Target: ASCH domain-containing protein from the Terrabacteria group; sequence: MVAINFKAQFADAVASGKKRQTIRKRSKKTPSPGQTLQLYTGQRTKSSRLLKEMTCLTVQDVVITDDSLIDELVLTLDGKRSLFTEARAIALADGFDSLASMRDFFKDLYGLPFEGVLIRW
Starting binder, a 66-residue minibinder: SAIVEALRRALAEGTEDAFADGVVLAQTYLKADGGKSREVQALLRRLVRAFRRERRRNRRRARRRQ

A model of the two together, with the target as the first chain:
Amino acid sequence: MVAINFKAQFADAVASGKKRQTIRKRSKKTPSPGQTLQLYTGQRTKSSRLLKEMTCLTVQDVVITDDSLIDELVLTLDGKRSLFTEARAIALADGFDSLASMRDFFKDLYGLPFEGVLIRW
Amino acid sequence: SAIVEALRRALAEGTEDAFADGVVLAQTYLKADGGKSREVQALLRRLVRAFRRERRRNRRRARRRQ
């Protein structure tokens, strides 16, 4: 089993099943396909709440960068650059309002390039 | 060629999204090709110009609705 914590802003979407993916830094705790995911909010607090238990479906390497030609986020999955429309769909599925919102979030929090994993359930 | 046909389809579709996807396709091809194809380079330049024009047009339309 692997526990994954979500910020409160994503908790309802995770609980309802609207959000079925997350992008994280790779670590020793990164799940593998087939493992049970325990999806929490408020972990390490007295208000910790289990949102859902799900099976990990896929784990892909992700790289997030910029492209100066079109001034847009570039998303590479398992070494293959996604189309612009595919990257936007991934940003929306991750809970962002737009590809630009996702770029700003990752740029501000981690800087670009960002390297991690896309976990789907 | 398959890449040239795909890029021409993106230009013909004429949407901001199609142009952006076309740019990604052309860049991916040229990276693998070592930048050799002059035809794909020319189509890439057309797609970038078309994308930038269409994005400006769409943003002006969005502002007028507010």

The structures here are computer models, and every verdict on binding comes from a predicted interface score, not from an experiment.

### Mutant 1: L25I and R55E

This double mutant was far inferior by the score, so the starting design remained the current lead. L25, in the binder's second helix, had rested against the target's L83. R55, in the third helix, had formed a salt bridge with the target's E72 and hydrogen-bonded to the backbone of I70. Neither new side chain was placed with confidence. R55E probably put a negative charge near E72, which should repel it, but L25I came along too, so the blame can't be assigned.

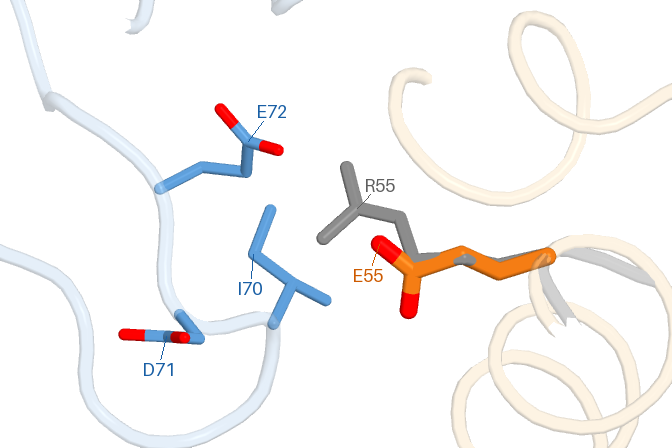
Close-up of R55E laid onto the earlier design's pose, with the old side chain gray, the new one orange and target residues I70, D71 and E72 blue. These views use one predicted model apiece and draw its polar contacts as dashes; the description keeps to bonds found in a majority of the models.

### Mutant 2: D21M and R55H

Together, these mutations were predicted to impair binding badly, and the lead did not change. D21 sits in the second helix, where its side chain hydrogen-bonded to the target's T85 and to the backbone of F84 and T85. Methionine cannot form those hydrogen bonds through a charged group, and histidine is a weaker partner for E72 than arginine. Either loss could matter; the model was unsure where both replacements sit, and the pair was not separated.

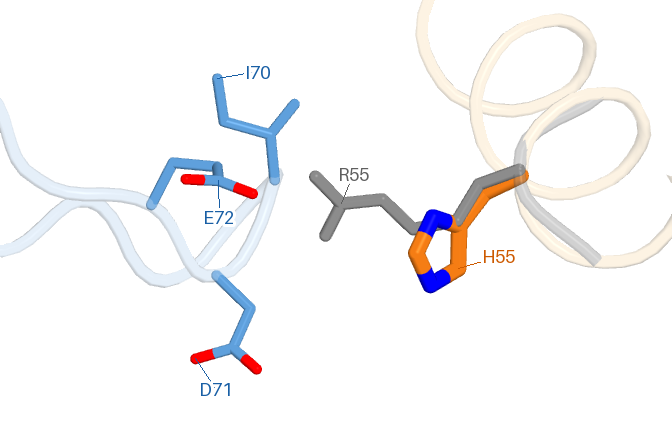
Close-up of R55H laid onto the earlier design's pose, with target residues I70, D71 and E72.

### Mutant 3: D17E

D17E was predicted to be highly damaging, and the current lead stood. D17, in the second helix, touched the target's T85 and made a salt bridge with R88. Glutamate kept both and added contact with F84, so the contacts do not explain the drop. The charge is the same; only the length differs, which suggests that the longer side chain suits this spot less well.

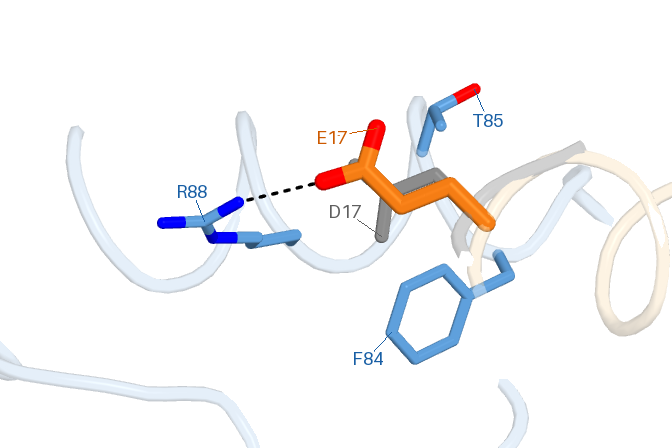
Close-up of D17E, with target residues F84, T85 and R88.

### Mutant 4: D17T and L25V

By the score this mutant was far inferior, and it was not carried forward. Threonine has no charge with which to keep D17's salt bridge to the target's R88, while valine is smaller than the leucine that had covered L83. Neither new residue had a reliable modelled position. The lost charge is a plausible cause, but the shorter side chain at 25 may have contributed.

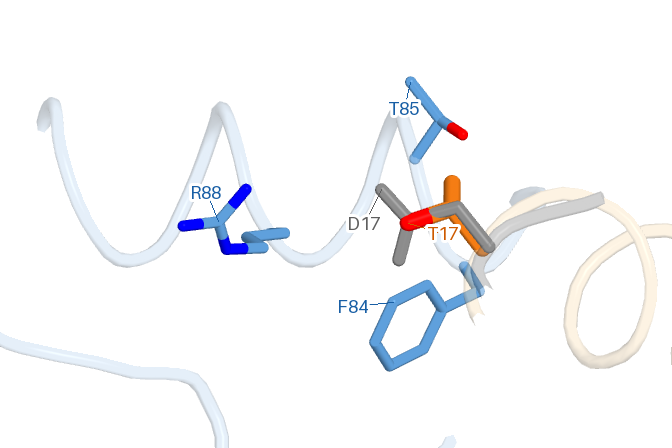
Close-up of D17T, with target residues F84, T85 and R88.

### Mutant 5: T28L

Putting leucine at position 28 was predicted to impair binding severely, so the lead was kept. T28, in the second helix, had only grazed the target's R81; L28 made fuller contact with it. Elsewhere, R55 no longer lay against E72. More contact evidently did not mean a better score, perhaps because an oily side chain gains little beside a charged arginine.

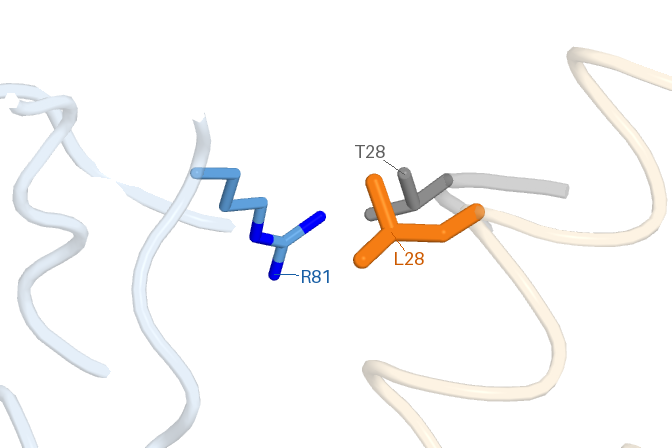
Close-up of T28L, with target residue R81.

### Mutant 6: D21W

D21W was predicted to be strongly damaging, leaving the lead as it was. Here position 21 changed alone. Aspartate had touched the target's L83 and T85 and hydrogen-bonded to T85 and to the backbone of F84 and T85. Tryptophan is much bulkier and carries no negative charge, so it probably could not replace that polar network. Its own position was modelled without confidence.

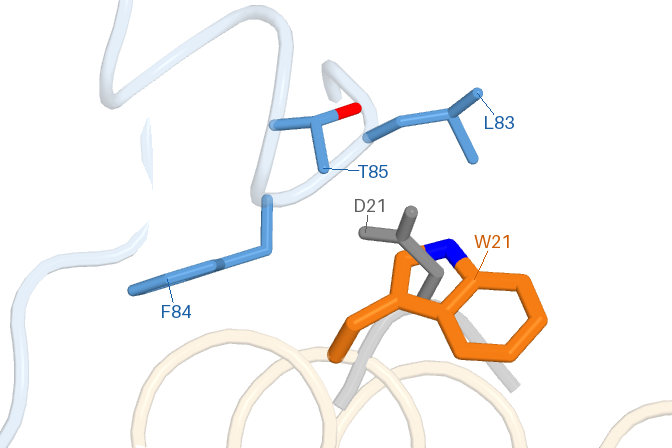
Close-up of D21W, with target residues L83, F84 and T85.

### Mutant 7: S37D and R52K

This double mutant was superior by the score and became the current lead. S37 is in a loop and had no steady contact with the target, before or after the change. R52, in the third helix, had hydrogen-bonded to the backbone of the target's L69; K52 was modelled only grazing that residue. The contacts therefore do not explain the gain, and the two mutations cannot be credited separately. Both went forward.

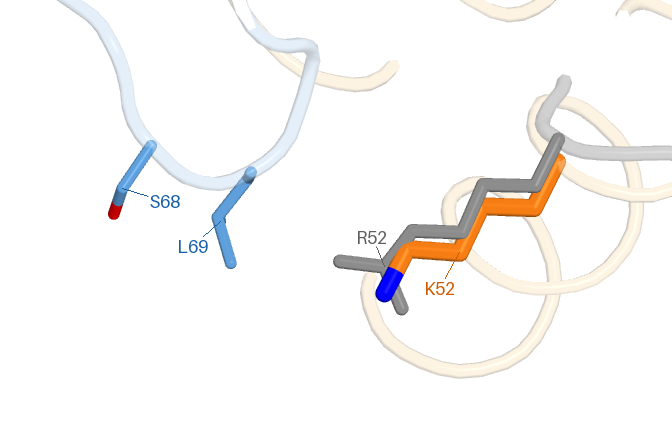
Close-up of R52K, with target residues S68 and L69.

### Mutant 8: Q27R

Q27R was predicted to be highly damaging, and mutant 7 stayed in the lead. Q27, in the second helix, hydrogen-bonded to the target's D67 and rested on L69. Arginine kept the L69 contact and formed a salt bridge with D67, which looks like an improvement on paper. One possible cost is its positive charge in the neighborhood of the target's R81, though the contacts listed do not prove it.

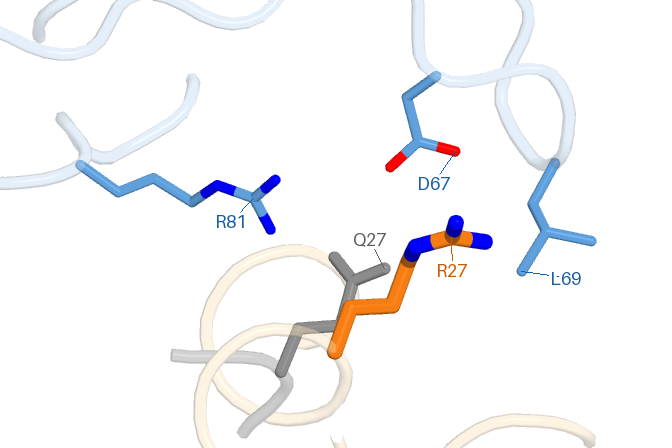
Close-up of Q27R, with target residues D67, L69 and R81.

### Mutant 9: A20Q

Glutamine at position 20 was far inferior by the score, so the lead was unchanged. A20, in the second helix, had sat against the target's aromatic F84. Glutamine is longer and polar, a poor match for a small, greasy contact, and likely crowded it. The model gave no dependable placement for the new side chain.

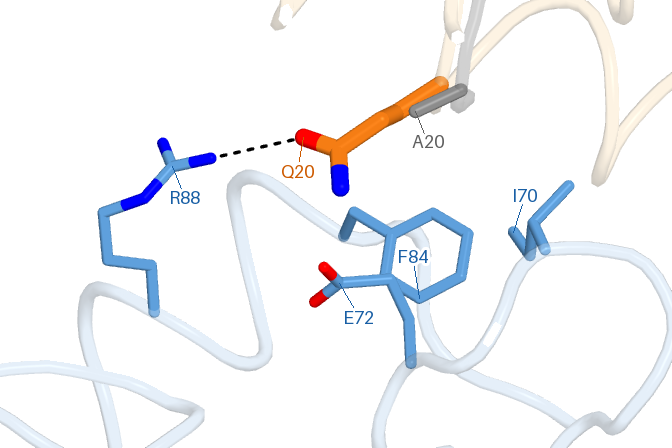
Close-up of A20Q, with target residues I70, E72, F84 and R88.

### Mutant 10: D21Y and K52F

The pair was predicted to impair binding strongly, and the lead held. Tyrosine at 21 replaced the aspartate that hydrogen-bonded to the target's T85 and to the backbone of F84 and T85. Phenylalanine at 52 replaced a lysine that only skimmed L69. Neither aromatic residue was confidently positioned. Losing the aspartate's charge is a likely contributor, but K52F's share is unknown.

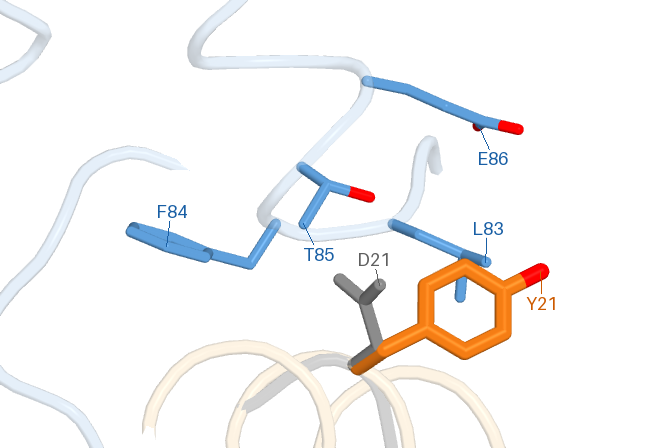
Close-up of D21Y laid onto the earlier design's pose, with target residues L83, F84, T85 and E86.

### Mutant 11: R55A

R55A was predicted to be severely damaging, and the lead was retained. This mutation tested position 55 alone. The arginine had paired with the target's E72 and hydrogen-bonded to the backbone of I70. Alanine's short, uncharged side chain can do neither, which probably accounts for the fall, although its modelled placement was uncertain.

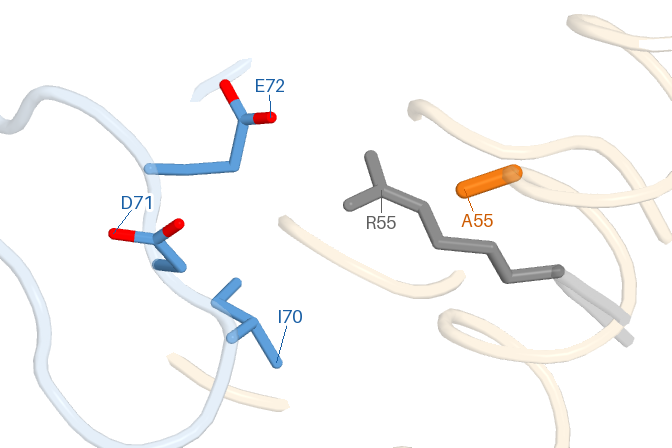
Close-up of R55A, with target residues I70, D71 and E72.

### Mutant 12: V23L and V24W

These neighboring mutations were far inferior by the score, so neither was kept. V23 and V24 lie in the second helix: the first touched the target's L69 and I70, the second R81 and L83. Both replacements are larger, tryptophan dramatically so, and could have been too big for the space. The model could not settle either one, and their effects were not separated.

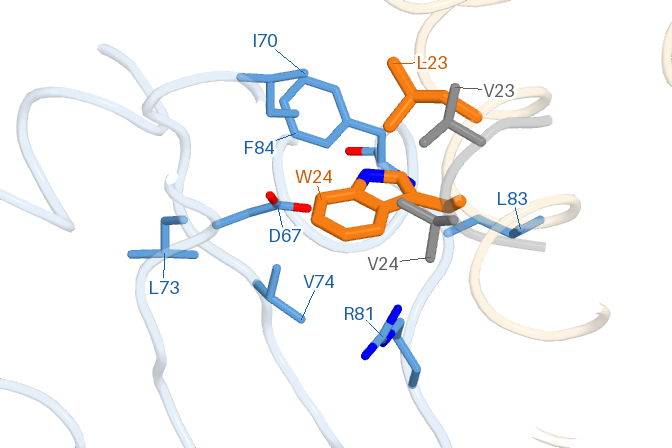
Close-up of V24W and V23L, with target residues D67, I70, L73, V74, R81, L83 and F84.

### Mutant 13: D21R

D21R was predicted to be highly damaging, and the lead remained in place. It reversed the charge at a position where aspartate had hydrogen-bonded to the target's T85 and to the backbone of F84 and T85. Arginine is also much longer, so it probably could not take over that compact arrangement. Its position was not predicted reliably.

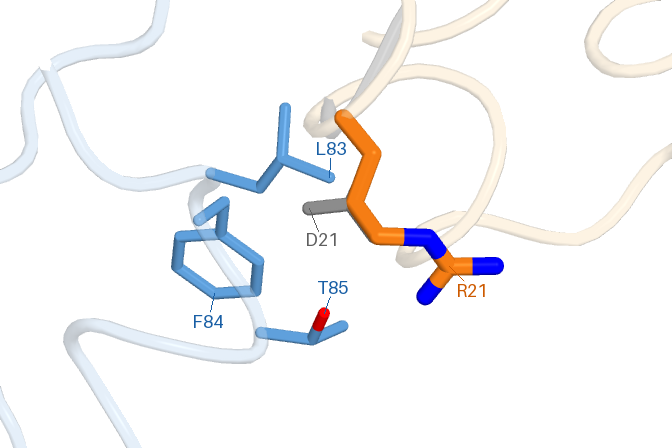
Close-up of D21R laid onto the earlier design's pose, with target residues L83, F84 and T85.

### Mutant 14: V23M and V24I

This conservative-looking pair was predicted to impair binding greatly, and the lead was not replaced. M23 still touched the target's L69 and I70, while I24 kept R81 and L83 and added I70 and F84. Elsewhere, Q27 lost its hydrogen bond to D67 and R55 its contact with E72. The extra bulk may have disturbed these polar neighbors, but which mutation mattered is unknown.

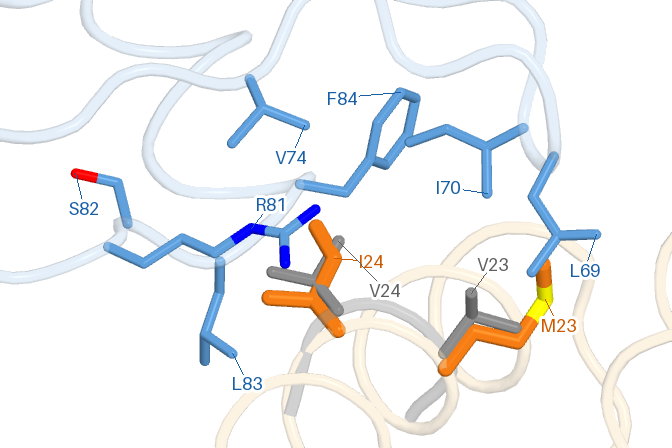
Close-up of V24I and V23M, with target residues L69, I70, V74, R81, S82, L83 and F84.

### Mutant 15: D17Q and D21K

The combination was far inferior by the score and was dropped. Glutamine removed the negative charge that D17 had offered the target's R88. Lysine reversed the charge at 21, where aspartate had hydrogen-bonded around F84 and T85. Both changes discard acidic groups facing this part of the target, a probable problem, but neither new side chain was confidently placed and their shares are unknown.

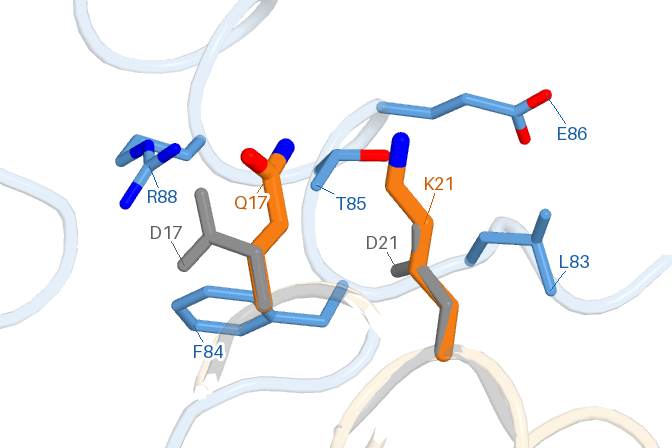
Close-up of D17Q and D21K laid onto the earlier design's pose, with target residues L83, F84, T85, E86 and R88.

### Mutant 16: A20G

A20G was predicted to be advantageous and became the new current lead. Glycine has no side chain beyond a hydrogen, so position 20 now merely brushed the target's F84. Other contacts shifted: V48 reached I70, and F51 reached E72 and F84, while Q27 lost contact with L69 and R55 lost its packing against E72. Less bulk at 20 may have let F51 share F84.

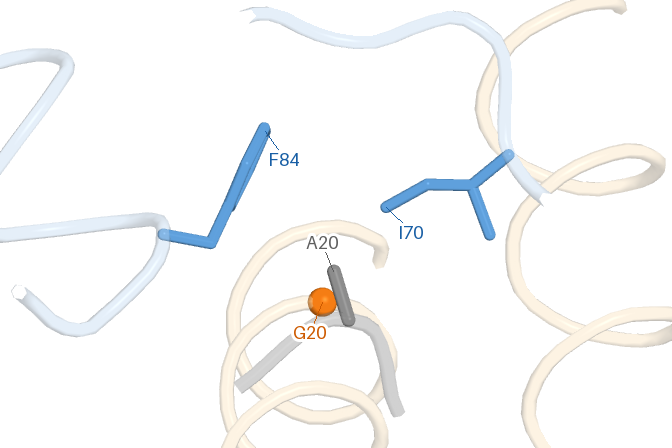
Close-up of A20G, with target residues I70 and F84.

### Mutant 17: D17S and K52R

This mutant was predicted to be strongly damaging, so mutant 16 stayed ahead. S17 kept a hydrogen bond to the target's R88 but lost the salt bridge and the contact with T85. K52 had been hydrogen-bonded to the backbone of L69 in this lead, and R52 was too. The missing charge at 17 is the more visible difference, though K52R cannot be cleared.

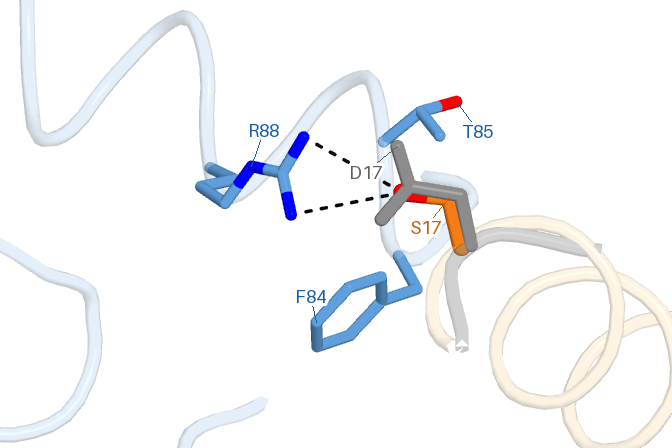
Close-up of D17S, with target residues F84, T85 and R88.

### Mutant 18: V48Y

V48Y was inferior by the score, though by less than the other failures, and the lead stood. V48, in the third helix, had covered the target's L69 and I70. Tyrosine kept L69 and hydrogen-bonded to its backbone, but lost I70. Nearby, F51 lost E72, and K52 and R55 lost their hydrogen bonds to the backbone of L69 and I70. The larger ring probably displaced these neighbors.

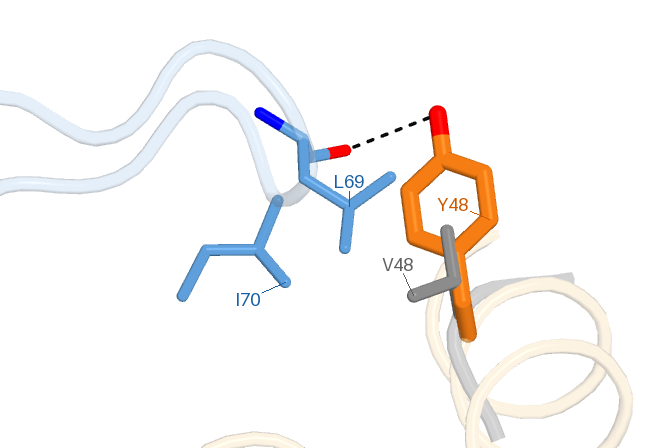
Close-up of V48Y, with target residues L69 and I70.

### The best design and what this target wants

Mutant 16 finished as the overall best, carrying S37D, R52K and A20G, and was predicted to be far superior to the starting design.

Final sequence: SAIVEALRRALAEGTEDAFGDGVVLAQTYLKADGGKDREVQALLRRLVRAFKRERRRNRRRARRRQ

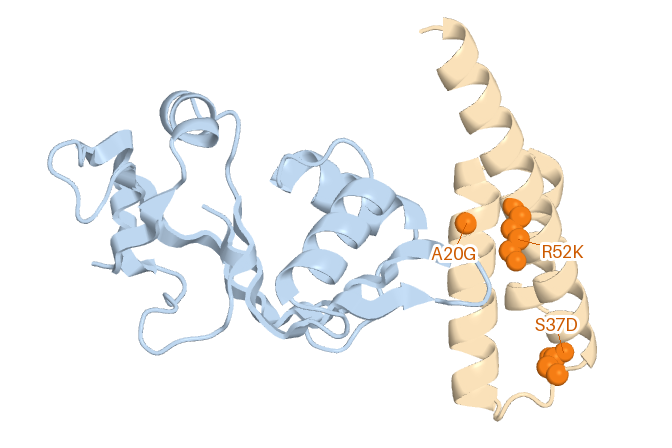
The whole final complex, with the target pale blue, the binder pale orange and the side chains that differ from the start shown as orange spheres.

The predictions favor acidic residues on the second helix facing the target's F84 to R88 stretch. Position 17 wants aspartate: even glutamate was damaging alone. Position 21 also wants aspartate, since tryptophan and arginine each failed there alone. Between them, position 20 favors very little bulk, with glycine ahead of alanine and glutamine far behind.

Further along that helix, valines at 23 and 24 and leucine at 25 cover the greasy patch around I70 and L83. Changes there scored badly, but only in combinations, so the individual preferences remain uncertain. Position 27 favors neutral, polar glutamine over arginine, and 28 favors threonine over leucine.

On the third helix, arginine at 55 looks important for its pairing with E72, as the alanine mutant showed. Valine at 48 is favored over tyrosine. F51 touches I70, E72 and F84 but was never varied. Lysine at 52 and aspartate at 37 arrived together, so their separate value is open.

What to avoid, by these predictions, is losing the acids at 17 and 21, losing the positive charge at 55, or adding bulk at 20. Extra contacts alone are a poor guide: several mutants gained them and still scored far worse.